Q: What is the target, and where is the site?

A: It is a ferritin, an iron-storage protein, from Gammaproteobacteria. The site spans neighbouring helices and a long, proline-rich loop. All structures and outcomes here are computed, not measured.

Q: The target sequence is: MIQKEMIAHLNKQLNLELFSSNLYLQMSVWCNNNKLLEGCKFFKQQSNEEMNHMYRLFDYLNDSDSTPRIGAIDAPPEHFPSFKDIIQFSYDHEKMISKRIHKISHYATEIQDYRTFHFLKWYVSEQYEEERMFKSILDRIELINSDMHGLYFIDQSLKEIRKV

The starting minibinder, 73 residues long, is: GDDDITPAEAKAFRLFQLLMKAYLNGDDPDDDDIDDFGLNDDEKEAQRRLARQLRRIYRGFFSDDFDDFFDDQ

Predicted complex (target, then binder):
Amino acid sequence: MIQKEMIAHLNKQLNLELFSSNLYLQMSVWCNNNKLLEGCKFFKQQSNEEMNHMYRLFDYLNDSDSTPRIGAIDAPPEHFPSFKDIIQFSYDHEKMISKRIHKISHYATEIQDYRTFHFLKWYVSEQYEEERMFKSILDRIELINSDMHGLYFIDQSLKEIRKV
Amino acid sequence: GDDDITPAEAKAFRLFQLLMKAYLNGDDPDDDDIDDFGLNDDEKEAQRRLARQLRRIYRGFFSDDFDDFFDDQ
Repeated sequence: MIQKEMIAHLNKQLNLELFSSNLYLQMSVWCNNNKLLEGCKFFKQQSNEEMNHMYRLFDYLNDSDSTPRIGAIDAPPEHFPSFKDIIQFSYDHEKMISKRIHKISHYATEIQDYRTFHFLKWYVSEQYEEERMFKSILDRIELINSDMHGLYFIDQSLKEIRKV
Repeated sequence: GDDDITPAEAKAFRLFQLLMKAYLNGDDPDDDDIDDFGLNDDEKEAQRRLARQLRRIYRGFFSDDFDDFFDDQ
């Protein structure tokens, strides 16, 4: 049986994954409004991946005779200064999630909840890949002048980063 | 278009990103980088609105030091 405090931590993480899905979906809208059509597809796909992250927590709680709780989810920011700022925000957001996953994982060892510790291993690995992905896009943006032609080139390069 | 970010909102967003990066790295923010004495009244209001929105979003997911770090009240 998962301890009540751990159940609360996992439920907060479940709602954070839901927020992440909404955040990336809003970034997809921004990309489309700015004629970055591959960015639109990329962020829509990223939104779907965050839903899968949420369902993994949802299933774990149910399988552990615990109750998933869907909370109120705040609207994400709608306005961003540039595509670079969207990618930077995404990278920083994923680093915040990683920090929280690491804290929950540490807490699991403190209370000897090794089943939850083992379950969270998937998230630790997934977060490493998420951070690397956004960092690689940021590195490309830093190498290219971000005028209209450079932005189009970066947008087209997102085809190579798809996760399907 | 009419949905475009304003200059004040853009400056507020970039300050927030600077603070987020410092928080993530466990660094104190550089005073010169976060000095708001150069912000006009519109920029200060945009910063407060954005900070309130993002604090609301991230509150409860992270520790109380996150709220204190990003508090602009």

Each round mutates the reference, meaning the best binder so far. At the start, Leu54 touches target Pro77 and Phe89, and Ile57 touches target Phe19 and Asp74. What's p.Leu54Tyr+p.Ile57Tyr likely to do to binding?

A: Likely diminish it, so the start remains the reference. The variant has no reliable predicted placement. Two bulky rings on this face of binder helix 3 may crowd the interface.

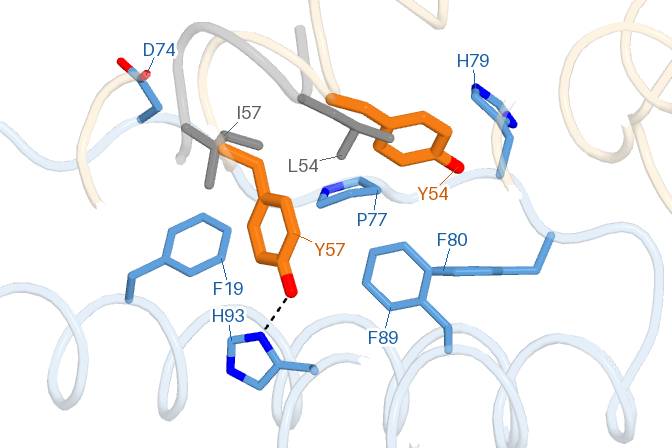
The p.Leu54Tyr+p.Ile57Tyr site, with old side chains gray, new ones orange, and target residues, including Phe19, Asp74, Pro77 and Phe89, blue. These views use one predicted model apiece and draw its polar contacts as dashes; a bond that most other predictions lack is treated as absent in the text.

Q: Binder Tyr23 lies against target Met96 and Lys99, and Ile57 against target Phe19 and Asp74. Quick sanity check on p.Tyr23Phe+p.Ile57Ala: gain, loss, or wash?

A: A predicted gain, and the new reference. Phe23 keeps target Met96, and Ala57 keeps target Phe19. A smaller residue at 57 may let the helix settle better, though neither mutation is tested alone.

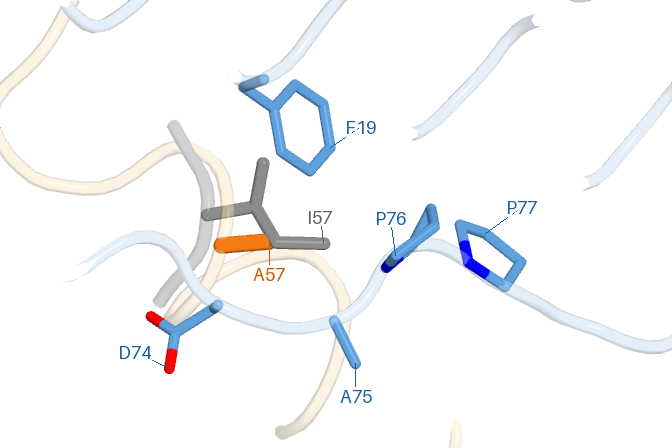
The p.Ile57Ala site with target Phe19 and Asp74 through Pro77.

Q: Binder Gln17 touches target Phe89 and hydrogen-bonds to Asp92. Leu24 meets target Asp92, Lys95, Met96 and Lys99, and Phe66 meets target Met96. How would you describe the impact of p.Gln17His+p.Leu24Trp+p.Phe66Leu on binding?

A: Strongly negative, most likely. No trustworthy complex emerges. Tryptophan may be too large for the space Leu24 fills, but the other mutations could contribute.

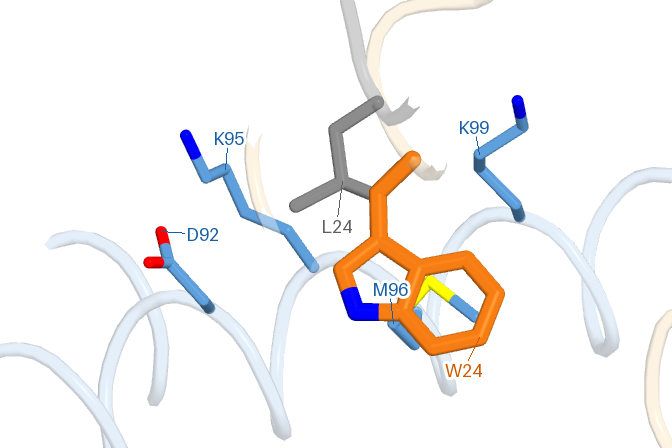
The p.Leu24Trp site, with the variant laid onto the earlier pose, beside target Asp92, Lys95, Met96 and Lys99.

Q: Binder Ala57 and Tyr58 touch target Phe19, Tyr58 also hydrogen-bonds to target His93, and Phe66 meets target Met96. What's p.Ala57Val+p.Tyr58Leu+p.Phe66Leu likely to do?

A: Likely diminish binding sharply. The docking is too uncertain to give contacts. Leucine lacks both the ring and the hydroxyl of Tyr58, which is one plausible cause.

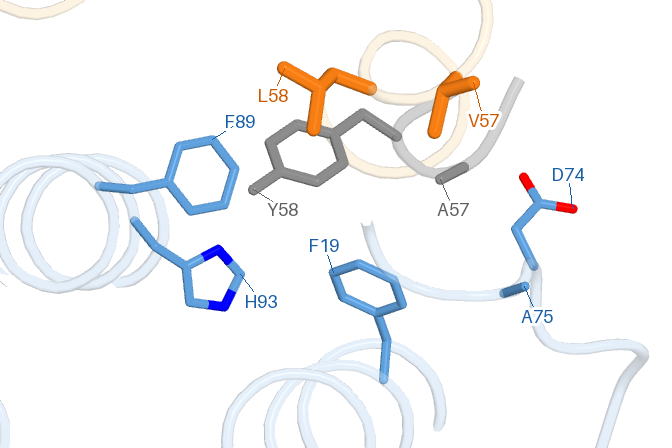
The p.Ala57Val+p.Tyr58Leu site with target Phe19, Phe89 and His93.

Q: Tyr58 still has those contacts, and binder Ser63 only grazes target Lys103. Is p.Tyr58Asn+p.Ser63Glu a gain, loss, or wash?

A: A large predicted loss, with no dependable placement. Asparagine can form hydrogen bonds, but is probably too short to stand in for tyrosine at target His93. The share due to Glu63 is unknown.

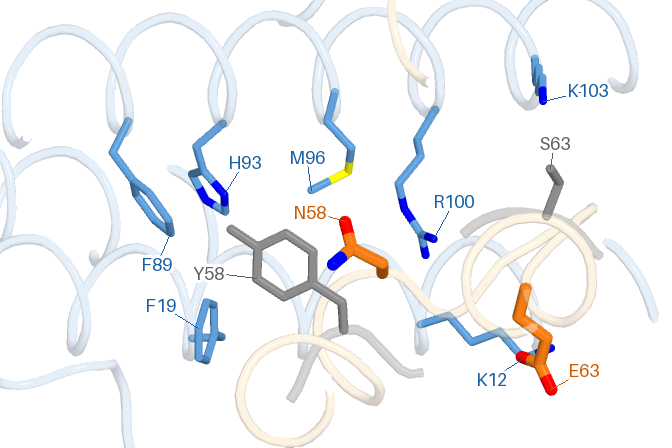
The p.Tyr58Asn+p.Ser63Glu site with target Phe19, His93 and Lys103.

Q: Binder Asp4 brushes target His79. Phe61, in a binder loop, touches target Asn15, Leu16 and Phe19, and its backbone hydrogen-bonds to target Arg100. How would you describe the impact of p.Asp4His+p.Phe61Met?

A: Positive, most likely, and it becomes the reference. His4 stays peripheral, while Met61 rests against target Leu16 and Met96. Binder helix 3 gains contacts with target Ala72 and Pro77, although Gln17 loses its hydrogen bond. Flexible methionine may allow better seating, but its effect isn't isolated.

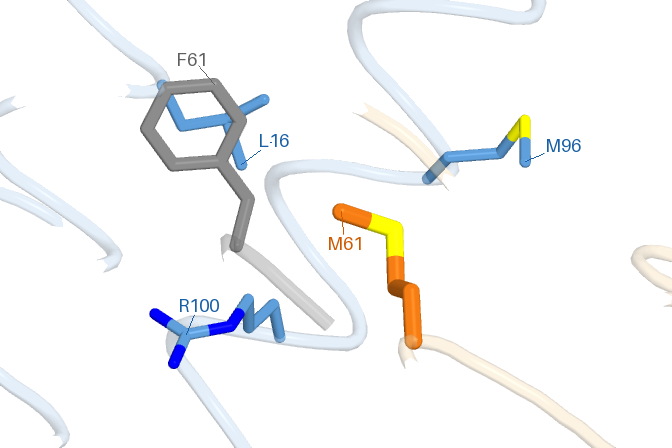
The p.Phe61Met site, with the old binder laid onto the new pose, beside target Leu16, Met96 and Arg100.

Q: In binder helix 1, Glu9 skims target His79, Phe13 touches target Phe80, Pro81 and Phe89, and Arg14 touches target Pro81 and forms a salt bridge with Asp85. What's p.Glu9Met+p.Phe13Leu+p.Arg14Gln likely to do?

A: Likely weaken binding greatly. The binder can't be placed with confidence, perhaps because aromatic packing and a charge pair disappear together.

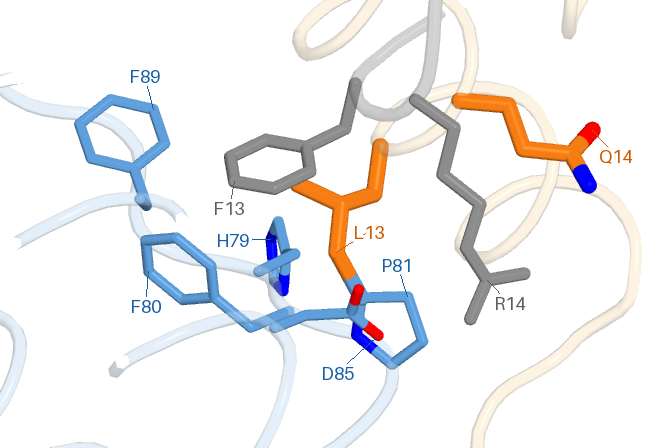
The p.Phe13Leu+p.Arg14Gln site with target Phe80, Pro81, Asp85 and Phe89.

Q: Arg14 holds that salt bridge, Tyr58 now meets target Phe89, His93 and Met96, and Phe62 meets target Met96. Gain, loss, or wash for p.Arg14Trp+p.Tyr58Val+p.Phe62Ile?

A: A heavy predicted loss, without a credible pose. Tryptophan can't replace the charge, nor valine the hydrogen bond. Every Tyr58 replacement so far fares badly, though always alongside other mutations.

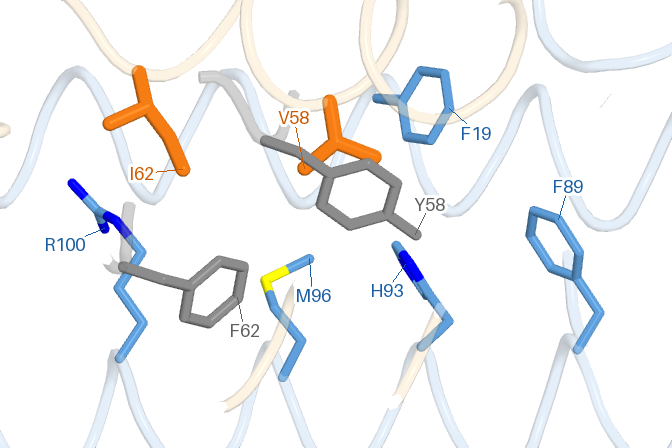
The p.Tyr58Val+p.Phe62Ile site with target Phe89, His93 and Met96.

Q: Binder His4 grazes target His79, Gln17 touches target Phe89, and Gln53 touches target Pro77 while hydrogen-bonding to the Pro76 backbone. How would you describe the impact of p.His4Asp+p.Gln17Ile+p.Gln53Arg?

A: Positive, most likely, and all three carry forward. The restored Asp4 remains marginal. Ile17 contacts target Asp85, Gln88 and Phe89. Arg53 keeps the hydrogen bond, lies along target Ala75 through Glu78, and forms a salt bridge with Glu78. Both the broader packing and the added charge pair could help.

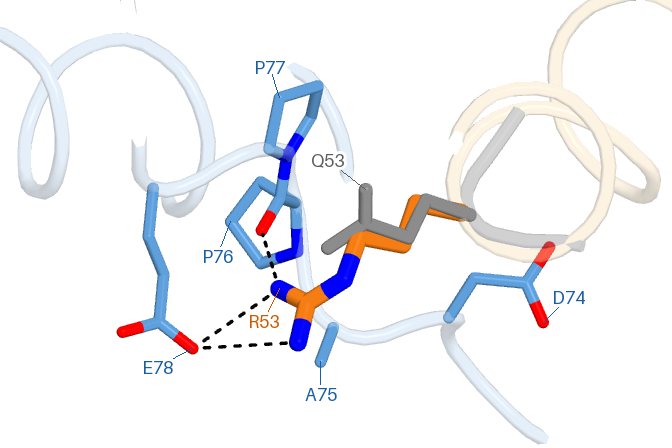
The p.Gln53Arg site with target Asp74 through Glu78.

Q: Binder Asp3 makes a backbone hydrogen bond to target His79, and Ile5 nestles against target His79, Phe80 and Pro81. What's p.Asp3Ser+p.Ile5Met likely to do?

A: Likely diminish binding a great deal. Ser3 has no lasting contact, while Met5 keeps isoleucine's partners. The binder shifts, separating Leu50 from target Pro77 and costing Arg53 its hydrogen bond. A change near the binder's N-terminus may therefore disturb helix 3.

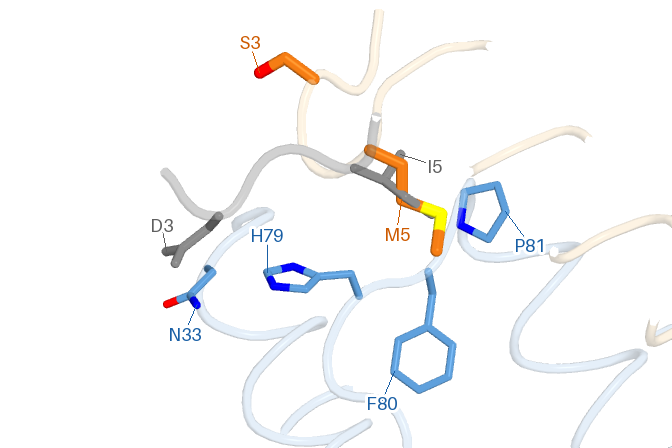
The p.Asp3Ser+p.Ile5Met site with target His79, Phe80 and Pro81.

Q: Binder Asp2 brushes target His79, and Lys21 touches target Gln88. Quick check on p.Asp2Glu+p.Lys21Gln: gain, loss, or wash?

A: A predicted gain, giving a new reference. Glu2 makes no stable contact, whereas Gln21 hydrogen-bonds to target Asp92. That pairing of amide and carboxylate is the more visible explanation, but the mutations aren't separated.

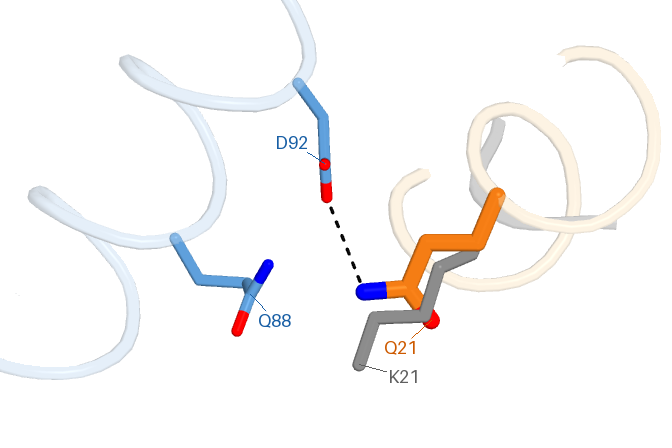
The p.Lys21Gln site with target Gln88 and Asp92.

Q: In this reference, neither Asp3 nor Leu18 consistently touches the target, and Ile5 sits against target His79 through Pro81. How would you describe the impact of p.Asp3Ser+p.Ile5Met+p.Leu18Gly?

A: Very negative, most likely. Ser3 skims target Phe80 and Pro81, Met5 keeps the same neighbours, and Gly18 stays out of contact. Binder Leu50 and Arg53 lose packing against the target loop. Glycine may also destabilize helix 1.

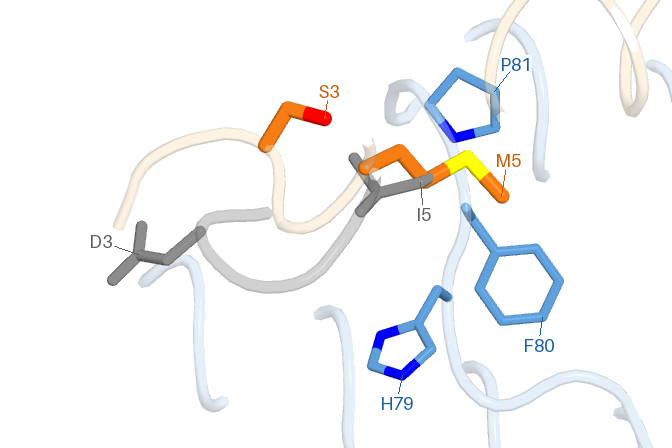
The p.Asp3Ser+p.Ile5Met site beside target His79 through Pro81.

Q: Ile5 has those same contacts, and binder Lys44 has no persistent ones. What's p.Ile5Met+p.Lys44Leu likely to do?

A: Likely diminish binding. Leu44 stays off the interface and Met5 retains the loop contacts, yet Leu50 and Arg53 again lose some of theirs. Unbranched methionine may fit the target loop less snugly than compact isoleucine.

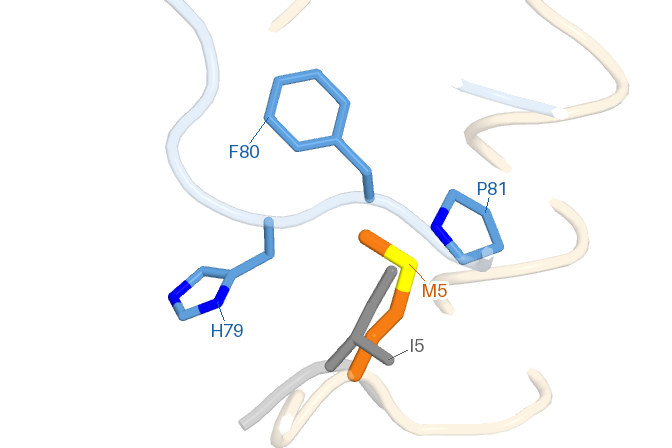
The p.Ile5Met site with target His79, Phe80 and Pro81.

Q: Binder Arg55 makes a backbone hydrogen bond to target Asp74. With Ile5 placed as before, is p.Ile5Met+p.Arg55Lys a gain, loss, or wash?

A: A predicted loss. Met5 still reaches target His79 through Pro81, but Lys55 has no regular partner, and binder Arg14 leaves target Pro81. Lysine has the same backbone as arginine, so the missing bond suggests altered seating.

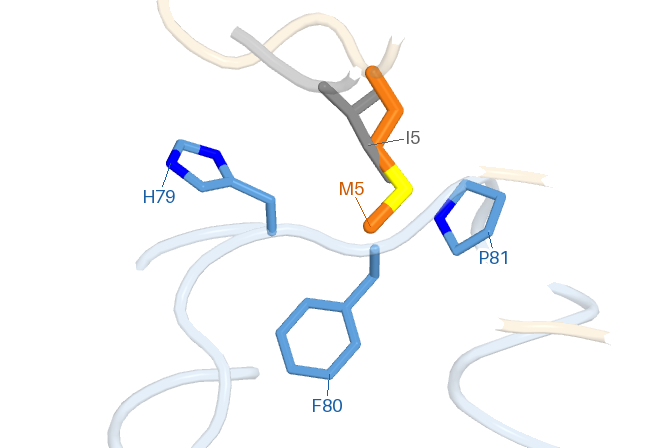
The p.Ile5Met site beside target His79 through Pro81.

Q: Binder Glu2 has no settled contact, and Phe23 touches target Met96 and Lys99. How would you describe the impact of p.Glu2Asp+p.Phe23Trp?

A: Negative, most likely. Asp2 stays free, and Trp23 keeps both partners. Backbone hydrogen bonds to target Lys12 and Asp74 appear, but Arg53 loses its bond to target Pro76. The larger ring may nudge the binder, though its own contacts don't explain the result.

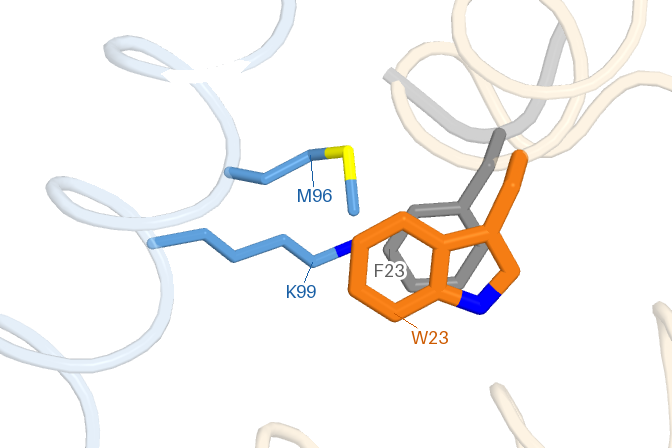
The p.Phe23Trp site with target Met96 and Lys99.

Q: Binder Ile5 covers target His79 through Pro81, while Arg14 touches target Pro81 and pairs with Asp85. What's p.Ile5Asn+p.Arg14Tyr likely to do?

A: Likely diminish binding severely. Asn5 just grazes target Phe80, and Tyr14 touches target Asp85 without a salt bridge. Giving up both hydrophobic cover and charge pairing probably loosens this end of the interface.

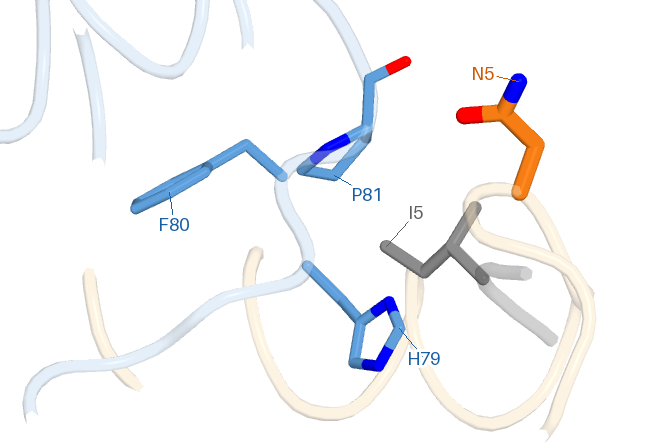
The p.Ile5Asn site with target His79, Phe80 and Pro81.

Q: Binder Gln21 hydrogen-bonds to target Asp92, and Arg53 runs along target Ala75 through Glu78. Gain, loss, or wash for p.Gln21His+p.Arg53Tyr?

A: A large predicted loss. His21 only brushes target Asp92 and Lys95. Tyr53 hydrogen-bonds to the backbone of target Ala75, but lacks arginine's packing and salt bridge. Rigid rings seem poor substitutes for these flexible polar side chains, and either could be responsible.

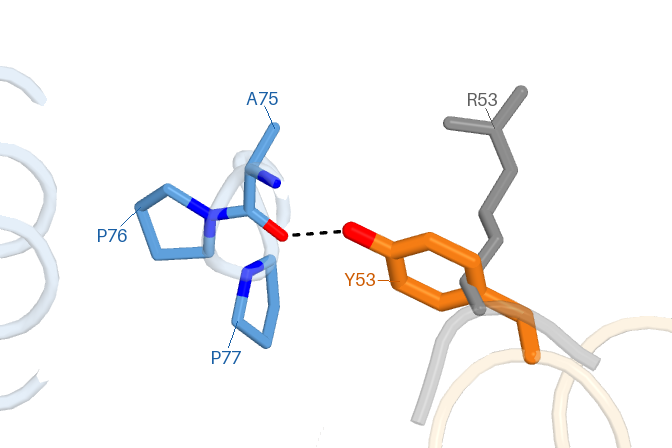
The p.Arg53Tyr site, with the old binder laid onto the new pose, beside target Ala75, Pro76 and Pro77.

Q: Binder Ile5 meets target His79 through Pro81, Arg55 bonds to target Asp74, and Gly60 has no firm contact. How would you describe the impact of p.Ile5Met+p.Arg55Lys+p.Gly60Glu?

A: Strongly negative, most likely. Met5 keeps its neighbours, Lys55 loses the bond, and Glu60 makes a backbone hydrogen bond to target Lys12. The binder moves, and Leu50 and Arg53 lose packing. The drop exceeds that for the other two mutations alone, suggesting that this binder loop benefits from glycine's flexibility.

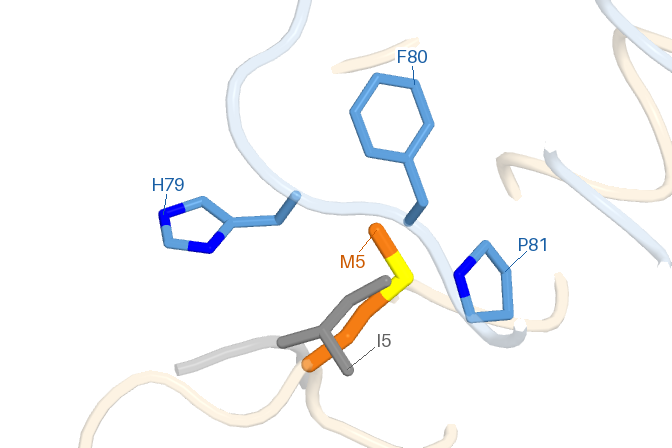
The p.Ile5Met site against target His79, Phe80 and Pro81.

Q: Which design is best overall?

A: The reference from round 11, which has a confidently modelled interface and is predicted to be far better than the start. It carries p.Asp2Glu+p.Gln17Ile+p.Lys21Gln+p.Tyr23Phe+p.Gln53Arg+p.Ile57Ala+p.Phe61Met.

Its sequence is: GEDDITPAEAKAFRLFILLMQAFLNGDDPDDDDIDDFGLNDDEKEAQRRLARRLRRAYRGMFSDDFDDFFDDQ

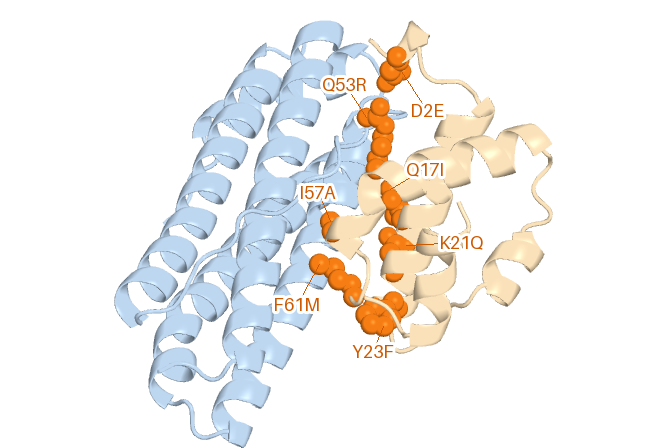
The whole final complex, with the target pale blue, the binder pale orange, and side chains that differ from the start as orange spheres.

Q: So what does this target want from a binder?

A: The predictions favor a hydrophobic centre. Binder Phe13, Phe16, Ile17, Met20 and Leu54 gather around target Phe89, while binder Phe23, Leu24, Met61 and Phe62 surround target Met96. Binder Tyr58 touches both and hydrogen-bonds to target His93, and a small residue at 57 appears to suit target Phe19.

Around that centre, they favor branched, hydrophobic Ile5 against target His79 through Pro81, and polar partners for the target's acids. Binder Arg14, Arg53 and Arg56 pair with target Asp85, Glu78 and Asp74 respectively, and binder Gln21 hydrogen-bonds to target Asp92.

They disfavor replacing binder Ile5, Arg14 or Tyr58, putting tryptophan at 23 or 24 or tyrosine at 53, 54 or 57, and exchanging Gly60 for glutamate. Poorer variants also repeatedly lose contact between binder Leu50 and Arg53 and the target loop, even while gaining contacts elsewhere. Because every round combines mutations, these preferences for single positions remain inferences.